# Mutating an antibody Fv against NusB

The target is the transcription antitermination protein NusB from a Chloroflexota bacterium.

Target sequence: MAGARRKARRIALEALFEAEFGQRTALATLERVLADEPDAATRDHARELVAAVVRQRDVIDARIELLAPRYAVVQLARIDRTLLRLALGELLHSPTTPARVAISEWVELARSYSGEPARRLLNGVLGRVVREAAGSAGIRPDEGHG

Starting Fv, numbered sequentially along each chain: VH: QVQLQQPGTDLVKPGASVKLSCKASGYTFTDYYMHWVKQRPGQGLEWIGNIFPGNGNTNQNEKFKNKATLTVDKSSSTAYMHLSSLTSEDSAVYYCAIERGFRFYWGQGTTLTVSS VL: DIVMTQSQKFMSTSVGDRVSVTCKASQNLYVYVAWYQQKPGQSPKALIYSASKRHSGVPDRFTGSGSGTDFTLTISDVQSEDLTEYFCEQQISKSATFGGGTKLEIK

In silico complex, binder last:
């Protein structure tokens, strides 16, 4: 359900962002937040999003460095790197999300939670990832359902 | 889609070394960890380690620290595992695998026989 | 290090029965456990992820359950092709850790 996945992305973003300030792990933070979430589809998708980042953090961060090398000299806001990690995690590792849907949703969240510069950053980075993967058939194509 | 091609068999003598290969296609080689897994006859799956082809970084099961060395060749999309000082304990099927979408995609495995 | 324990290496069952394969983790994994099937001479095939989610194409008779440290793969209406080996695996870290395996045999 599209509404459940959209809510799940917001929950995942807020949980990972909170975990950067606290003493708890990302998964512990997420499970605390999900204790009050009644919708199973929302809980399931949020767990998939956060798990992808937790398990594949080094891969995702290395990809960010390759796609946006100038950000080694430009500060990434904490919220912006959290957005990039979650977006790339979903694109590379989610079994259920068409790439076009994931990009659109994360680009809009970047605008909402950070602003227009973040929206442009995510749009550029995520677009490049999909184009490169289309050459190797590695990322789930846009199928129109999930 | 994801394809991981491994040679089917290899026969080696005790004390020798072997370099096992895993050729990848159907995905972006540098975007996923390549894992290596050992399975002795009648036994379970034992994780050896992984390598991230994008930068060559590895994580390795301490048990295999002095036995296995993982490398990649990005230009040929091929992963390698070098096994040294072979003994009969190293006779096993060796799988390469990538994790994508919360599951492993496996090669068909190489059956290594160390004959004493 | 995370340890995944499948305490029964062999289990006897009959076609048409219901059987449960168990897996115990050395630490809280929440729901982040996978299950694999392996037939003789073949590479493992994925059945379940996130404790209870079936991969596409996996028959409905395979169900996963559990959270925390205790996880179960249940096969209802066992078929002859199901009489093979099953492994759990943790999905919480970048390493892969497998259970020792449970082989289902004809009773």
């Amino acid at each position: 359900m599209a509404g459940a996945r959209r809510k799940a992305r917001r929950i995942a973003l807020e949980a990972l962002f909170e975990a950067e300030f606290g003493q708890r792990t990302a998964l512990a933070t997420l499970e605390r937040v999900l204790a009050d979430e009644p919708d199973a589809a929302t809980r399931d998708h949020a767990r998939e999003l956060v798990a992808a980042v937790v398990r594949q953090r080094d891969v995702i961060d290395a990809r960010i460095e390759l796609l946006a090398p100038r950000y080694a000299v430009v500060q990434l806001a904490r919220i912006d790197r959290t957005l990039l990690r979650l977006a790339l995690g979903e694109l590379l590792h989610s079994p259920t999300t068409p790439a076009r849907v994931a990009i659109s949703e994360w680009v809009e969240l970047a605008r909402s939670y950070s602003g227009e510069p973040a929206r442009r950053l995510l749009n550029g980075v995520l677009g490049r990832v999909v184009r490169e993967a289309a050459g190797s058939a590695g990322i789930r194509p846009d199928e129109g359902h999930g | 889609q994801v394809q991981l091609q491994q040679p089917g068999t290899d026969l080696v003598k005790p004390g020798a070394s072997v370099k096992l290969s895993c050729k990848a296609s159907g995905y972006t080689f540098t975007d996923y960890y390549m894992h290596w897994v050992k399975q002795r006859p009648g036994q379970g799956l034992e994780w050896i380690g992984n390598i991230f082809p994008g930068n060559g970084n590895t994580n390795q099961n301490e048990k295999f620290k002095n036995k296995a060395t993982l490398t990649v060749d990005k230009s040929s999309s091929t992963a390698y595992m070098h096994l040294s000082s072979l003994t009969s304990e190293d006779s096993a099927v060796y799988y390469c695998a990538i994790e994508r979408g919360f599951r492993f995609y496996w090669g068909q495995g190489t059956t290594l026989t160390v004959s004493s | 290090d995370i340890v995944m324990t499948q305490s029964q290496k062999f289990m006897s069952t009959s076609v048409g029965d219901r059987v449960s394969v168990t897996c115990k983790a050395s630490q809280n994994l929440y729901v982040y456990v996978a299950w694999y099937q392996q037939k003789p001479g073949q590479s493992p095939k994925a059945l379940i992820y996130s404790a209870s989610k079936r991969h596409s194409g996996v028959p409905d008779r395979f169900t996963g359950s559990g959270s925390g440290t205790d996880f179960t793969l249940t096969i209802s209406d066992v078929q002859s092709e199901d009489l093979t080996e099953y492994f759990c695996e943790q999905q919480i870290s970048k390493s892969a850790t497998f259970g020792g395996g449970t082989k289902l045999e004809i009773k």

All structures and binding effects here are predictions from modelled interfaces, not measurements.

## 1. Heavy-chain 26

Heavy-chain glycine 26 to leucine alters a CDR-H1 residue that grazes target Ser136 and Ala137. Predicted binding is about level with the parent sequence, which stays. Leucine only brushes Ala137, so its added bulk apparently finds little to bury against.

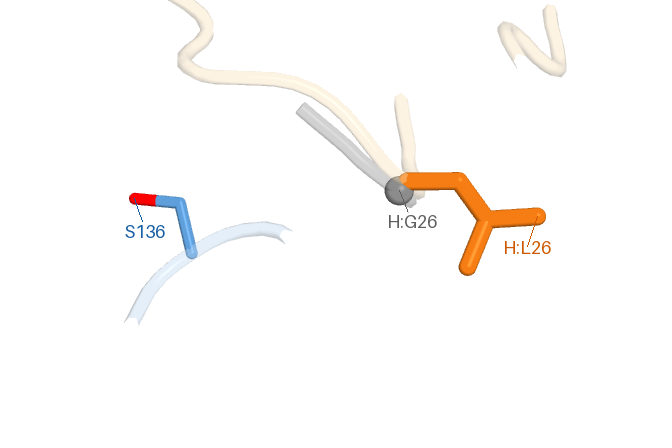
Heavy-chain glycine 26 to leucine near target Ser136, with the old side chain gray, the new one orange and target residues blue. These views use one predicted model apiece and draw its polar contacts as dashes; only those that persist from model to model count as bonds in the text.

## 2. Heavy-chain 101, light-chain 53 and 92

This candidate combines heavy-chain glycine 101 to asparagine, light-chain lysine 53 to asparagine and light-chain isoleucine 92 to phenylalanine. Gly101 skims target His93 and Pro95, Lys53 salt-bridges target Asp44, and Ile92 rests against target Leu27.

The calculation shows no real preference, and the parent sequence is kept. Asn101 makes a backbone hydrogen bond with His93 and Phe92 still meets Leu27, but the salt bridge disappears. Gains and losses may cancel.

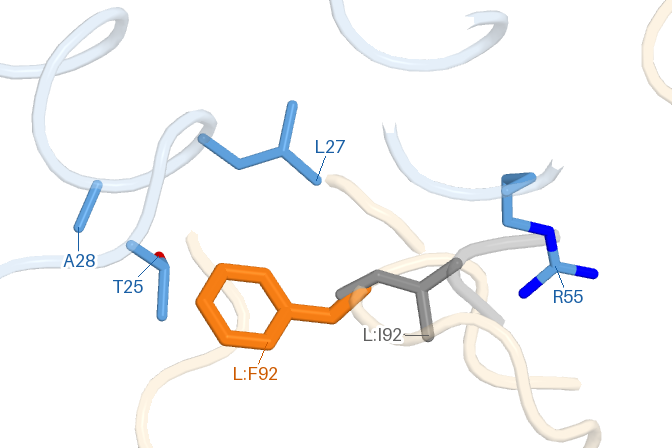
Light-chain isoleucine 92 to phenylalanine beside target Thr25, Leu27, Ala28 and Arg55.

## 3. Heavy-chain 32, light-chain 32 and 49

The mutations are heavy-chain tyrosine 32 to lysine, light-chain tyrosine 32 to serine and light-chain tyrosine 49 to isoleucine. Heavy-chain Tyr32 contacts target Leu92 and His93, hydrogen-bonding the Leu92 backbone. Light-chain Tyr32 covers target Leu27, Arg47 and Ala51, while framework Tyr49 grazes target Glu48.

The result is a predicted loss, and the candidate is dropped. None of the replacements holds a steady contact, and the antibody shifts. The broad rings probably help seat it against the target's helices.

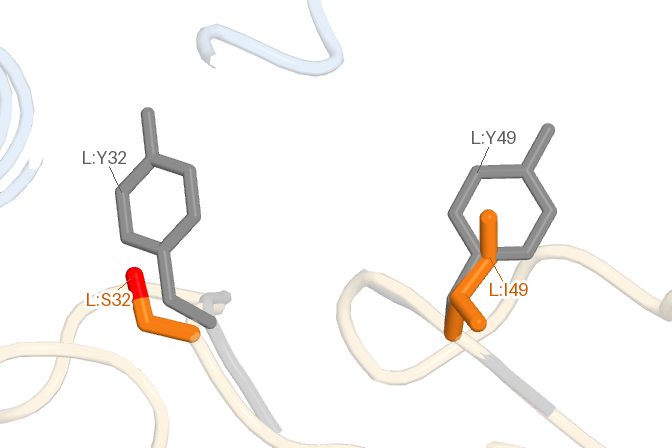
Light-chain tyrosine 32 to serine and tyrosine 49 to isoleucine, with the old binder overlaid on the new pose and no target residue near enough to draw.

## 4. Heavy-chain 27, light-chain 32 and 93

Heavy-chain tyrosine 27 to arginine accompanies light-chain tyrosine 32 to histidine and serine 93 to leucine. Tyr27 lightly touches target Ser136 through Gly138, Tyr32 covers target Leu27, Arg47 and Ala51, and Ser93 skims target Arg55.

This candidate is far less likely to bind, by the model, so the parent sequence stands. The pose moves: Arg27 has no steady partner, His32 meets target Glu48, and the Leu93 backbone hydrogen-bonds Arg55. Losing light-chain Tyr32 is again a plausible cause, though it is not isolated.

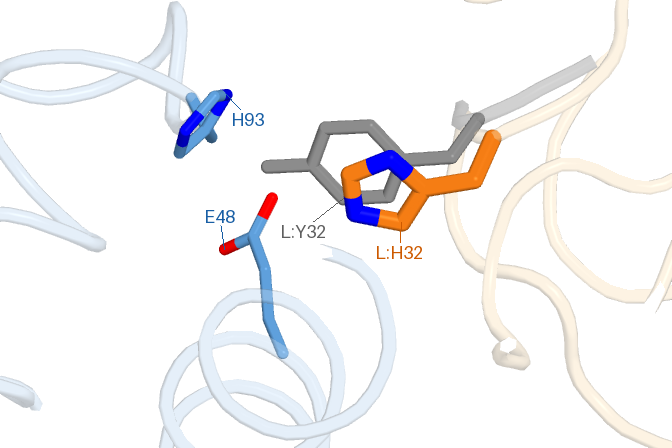
Light-chain tyrosine 32 to histidine near target Glu48 and His93, with the old binder overlaid on the new pose.

## 5. Heavy-chain 57 and 100

Heavy-chain asparagine 57 to lysine is paired with arginine 100 to tryptophan. Asn57, in CDR-H2, has no steady contact. Arg100, in CDR-H3, only brushes target Leu92, His93, Ala137 and Gly138.

The pair gives a predicted gain and becomes the parent sequence. Trp100 hydrogen-bonds the Leu92 backbone and lies against target His93, Pro95 and Arg140 through Asp142, while Lys57 remains unengaged. The large, rigid indole likely bridges the helix end and the C-terminal loop, although neither mutation is tested alone.

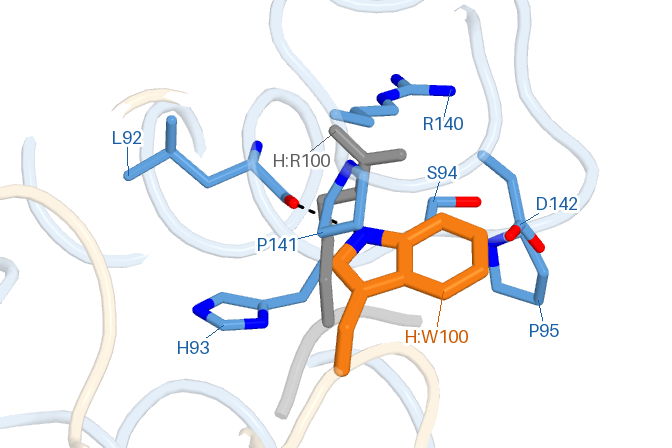
Heavy-chain arginine 100 to tryptophan among target Leu92 through Pro95 and Arg140 through Asp142.

## 6. Light-chain 31

Light-chain valine 31 to phenylalanine enlarges a CDR-L1 residue resting on target Arg47. Little changes in predicted binding, and valine stays. The ring adds target Glu31, but light-chain Tyr32 loses that same residue, suggesting a traded contact.

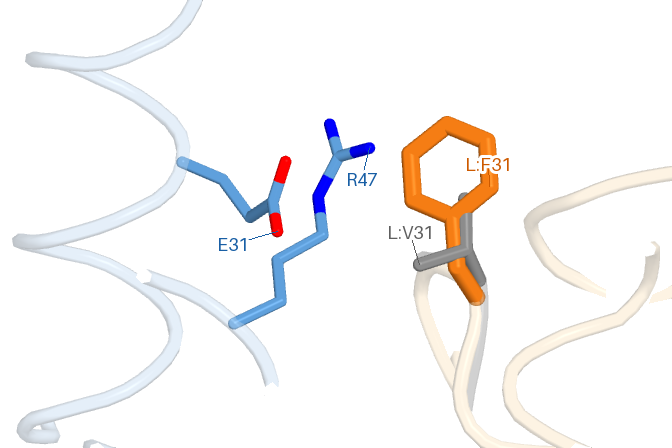
Light-chain valine 31 to phenylalanine beside target Glu31 and Arg47.

## 7. Heavy-chain 102 and 105, light-chain 91

Heavy-chain phenylalanine 102 to isoleucine and tyrosine 105 to phenylalanine join light-chain glutamine 91 to aspartate. Phe102 sits against target Glu48, Ala51 and Ala52, Tyr105 hydrogen-bonds target Asp142, and Gln91 contacts target Arg55.

The calculation strongly disfavors the set, which is discarded. Ile102 loses touch with the helix, plausibly for lack of reach. Phe105 meets target Pro141 but has no hydroxyl for Asp142. Asp91 keeps a backbone bond to Arg55, while light-chain Glu89 loses its salt bridge there. Any of these could contribute.

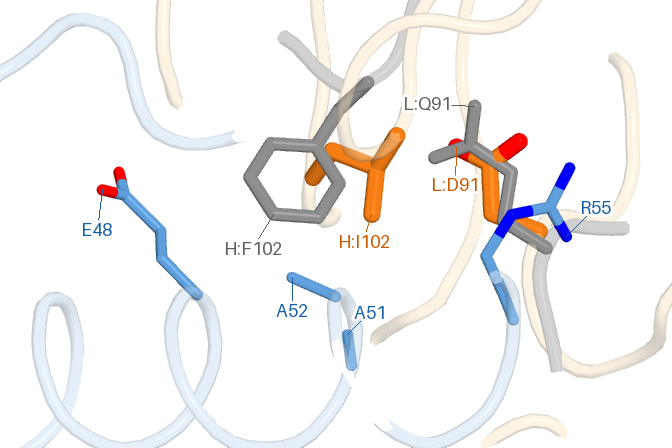
Heavy-chain phenylalanine 102 to isoleucine and light-chain glutamine 91 to aspartate, with target Glu48, Ala51, Ala52 and Arg55.

## 8. Light-chain 93

Light-chain serine 93 to asparagine changes a CDR-L3 residue whose backbone now hydrogen-bonds target Arg55. The mutation is expected to help and enters the parent sequence. That bond persists, heavy-chain Lys57 reaches target Asp58, and light-chain Ile92 loosens from target Leu27. Asparagine's own contacts do not explain the gain.

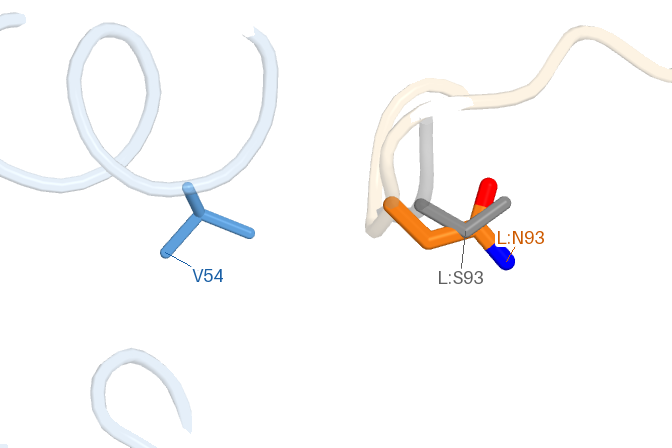
Light-chain serine 93 to asparagine near target Val54.

## 9. Heavy-chain 32, light-chain 93

This candidate carries heavy-chain tyrosine 32 to histidine and light-chain asparagine 93 to tryptophan. Tyr32 bonds to the target's Leu92 backbone and touches its His93, while the Asn93 backbone bonds to target Arg55.

A large predicted loss leaves the parent sequence in place. Both hydrogen bonds vanish, and the new residues merely graze the target. Histidine may be too short, and tryptophan's bulk may displace CDR-L3.

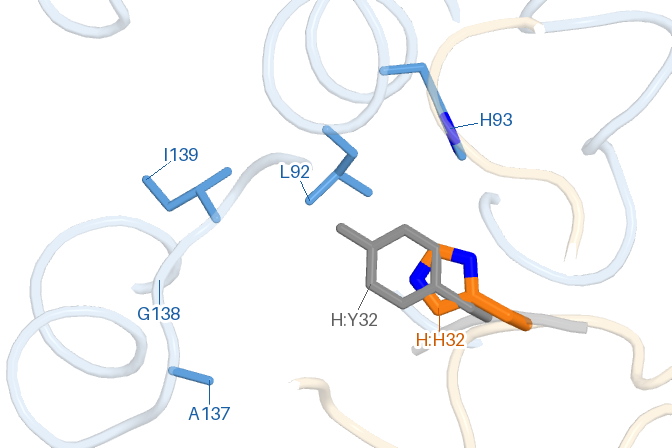
Heavy-chain tyrosine 32 to histidine near target Leu92, His93 and Ala137 through Ile139.

## 10. Heavy-chain 33

Heavy-chain tyrosine 33 to arginine replaces a CDR-H1 ring that lies against target Gln56 and Val59 and hydrogen-bonds target Asp58. The swap is expected to hurt and is not kept.

Arginine salt-bridges Asp58, hydrogen-bonds Gln56 and the target's Arg55 backbone, and still touches Val59. However, heavy-chain Lys57 loses its own salt bridge to Asp58. The neighboring positive charges probably compete for that carboxylate.

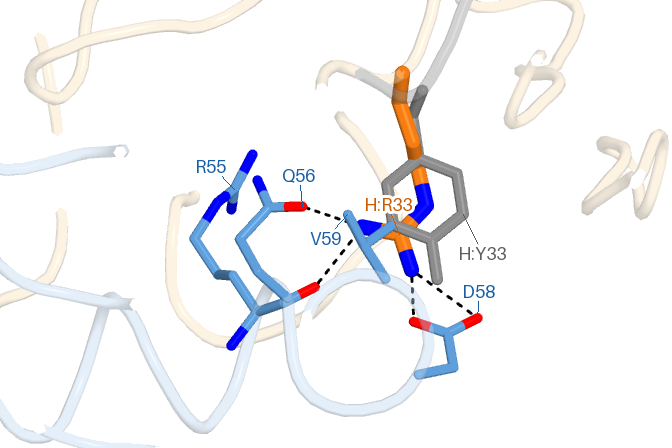
Heavy-chain tyrosine 33 to arginine with target Arg55, Gln56, Asp58 and Val59.

## 11. Heavy-chain 100 and 102, light-chain 92

Heavy-chain tryptophan 100 to lysine and phenylalanine 102 to tyrosine come with light-chain isoleucine 92 to tyrosine. Trp100 spans target Leu92, His93, Pro95, Arg140 and Pro141. Phe102 contacts target Glu48, Ala51, Ala52 and Arg55, and Ile92 skims target Leu27, Val54 and Arg55.

By the model, binding is about as likely as before, so the parent sequence remains. Lys100 gives up most of tryptophan's contacts, but Tyr102 hydrogen-bonds the Glu48 backbone and Tyr92 hydrogen-bonds target Thr25. The tyrosines may compensate for the missing indole.

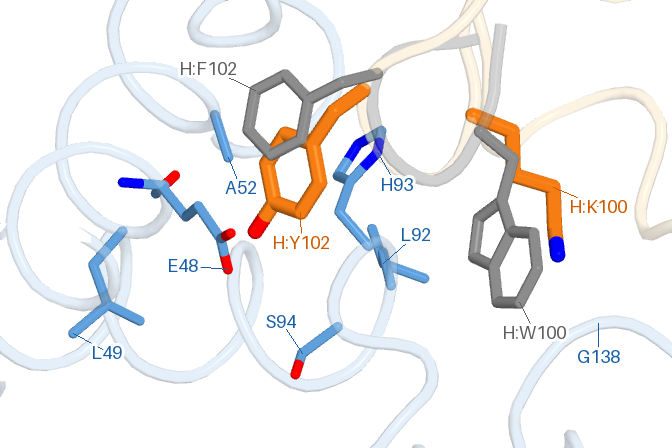
Heavy-chain phenylalanine 102 to tyrosine and tryptophan 100 to lysine, near target Glu48, Ala52, Leu92 and His93.

## 12. Heavy-chain 27, 31 and 52

The heavy-chain mutations are tyrosine 27 to asparagine, aspartate 31 to asparagine and phenylalanine 52 to tyrosine. Tyr27 grazes target Ala137, Asp31 salt-bridges target Arg63, and Phe52 rests on target Val59 and Ala62.

The calculation favors this candidate, making it the parent sequence. Tyr52 keeps the same partners, Asn27 has no steady contact, and Asn31 gives up the salt bridge. Meanwhile, heavy-chain Gln1 and Val2 form backbone hydrogen bonds with target Glu143 and Pro141. The gain may arise indirectly, through this pairing with the C-terminal loop.

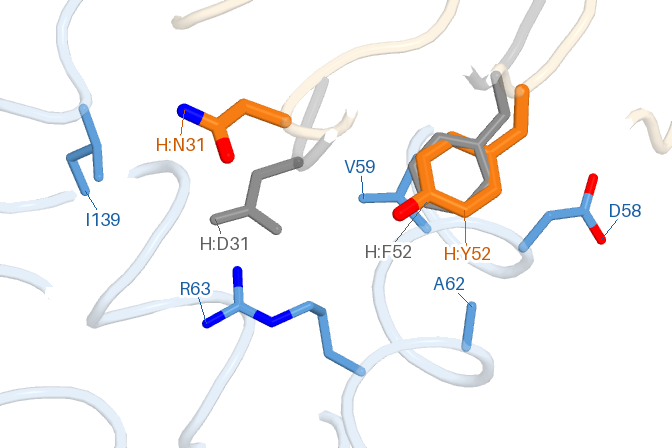
Heavy-chain phenylalanine 52 to tyrosine and aspartate 31 to asparagine, with target Asp58, Val59, Ala62, Arg63 and Ile139.

## 13. Heavy-chain 52 and 98

Heavy-chain tyrosine 52 to serine and isoleucine 98 to valine shrink residues touching target Val59 and Ala62, and target Pro141, respectively. The predicted effect is roughly neutral, and neither is adopted. Ser52 meets target Asp58 instead, and Val98 only brushes Pro141. New hydrogen bonds, from heavy-chain Asn31 to target Arg63 and heavy-chain Tyr32 to the target's Arg140 backbone, may offset the lost packing.

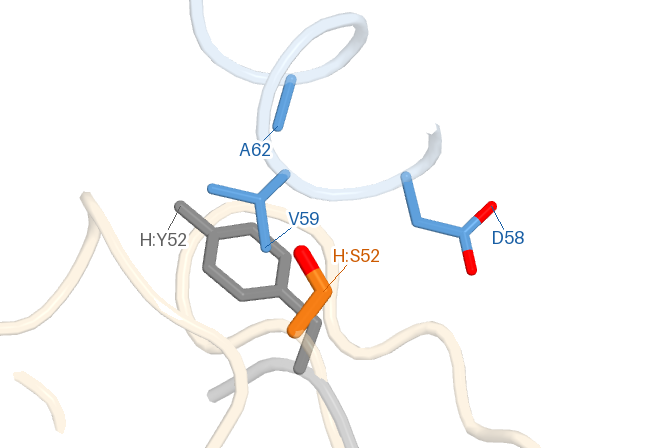
Heavy-chain tyrosine 52 to serine beside target Asp58, Val59 and Ala62.

## 14. Heavy-chain 32 and 105, light-chain 93

Heavy-chain tyrosine 32 to asparagine and tyrosine 105 to glutamate accompany light-chain asparagine 93 to glycine. Both tyrosines lie against target Pro141, with Tyr32 hydrogen-bonding the target's Ile139 backbone and Tyr105 its Asp142. The Asn93 backbone bonds to target Arg55.

The predicted loss is large, and the parent sequence is retained. Gly93 preserves the backbone bond, but Asn32 only grazes target His93, Glu105 disengages, and the heavy-chain N-terminus releases the loop. Removing both rings likely strips Pro141 of cover, and Asp142 may repel the glutamate.

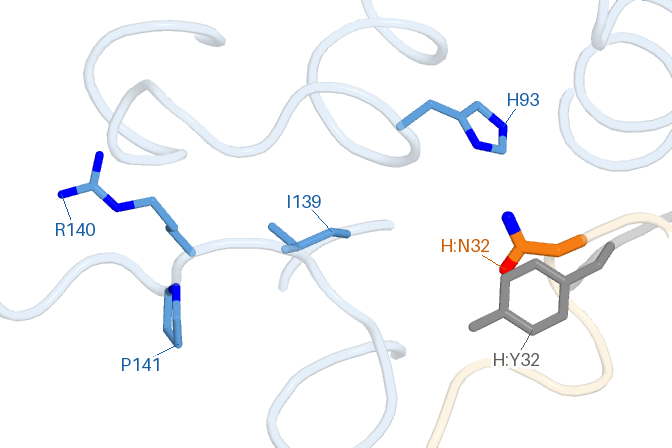
Heavy-chain tyrosine 32 to asparagine near target His93, Ile139, Arg140 and Pro141.

## The resulting design

Candidate 12 is best overall, with a large predicted gain over the start and a confidently modelled interface. It carries heavy-chain Asn27, Asn31, Tyr52, Lys57 and Trp100, plus light-chain Asn93.

Final sequence: VH: QVQLQQPGTDLVKPGASVKLSCKASGNTFTNYYMHWVKQRPGQGLEWIGNIYPGNGKTNQNEKFKNKATLTVDKSSSTAYMHLSSLTSEDSAVYYCAIEWGFRFYWGQGTTLTVSS VL: DIVMTQSQKFMSTSVGDRVSVTCKASQNLYVYVAWYQQKPGQSPKALIYSASKRHSGVPDRFTGSGSGTDFTLTISDVQSEDLTEYFCEQQINKSATFGGGTKLEIK

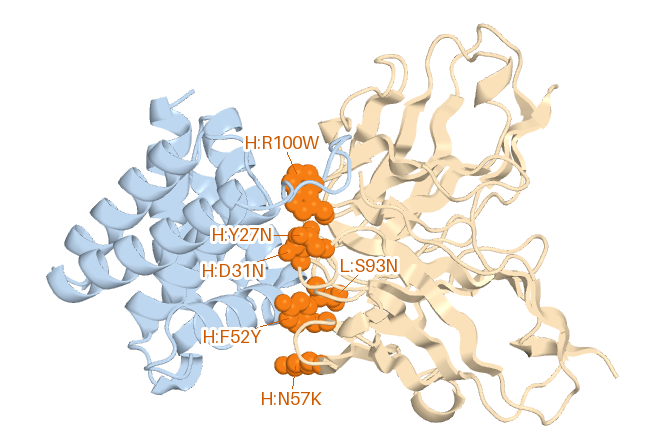
The final complex, with the target pale blue, the binder pale orange and the mutated side chains as orange spheres.

## What NusB wants from a binder

The predictions favor aromatic rings against the target's helices: light-chain Tyr32 over Leu27, Arg47 and Ala51, and heavy-chain Phe102 over Glu48, Ala51 and Ala52. At the target's C-terminal loop, they favor heavy-chain Trp100, Tyr32 and Tyr105, which surround Pro141 and supply hydrogen bonds. Much of this evidence comes from combined mutations, so individual contributions remain uncertain.

Charged target residues suit complementary partners. Arg55 pairs with heavy-chain Glu99 and light-chain Glu89, and Asp58 with heavy-chain Lys57 and light-chain Lys94. Beside them, the model prefers tyrosine at heavy-chain 33 and asparagine at light-chain 93.

Heavy-chain 26 and 52 and light-chain 31 appear tolerant. The predictions argue against crowding another positive charge around target Asp58, and against stripping the ring from light-chain 32 or heavy-chain 102, or the tyrosine from heavy-chain 32 or 105.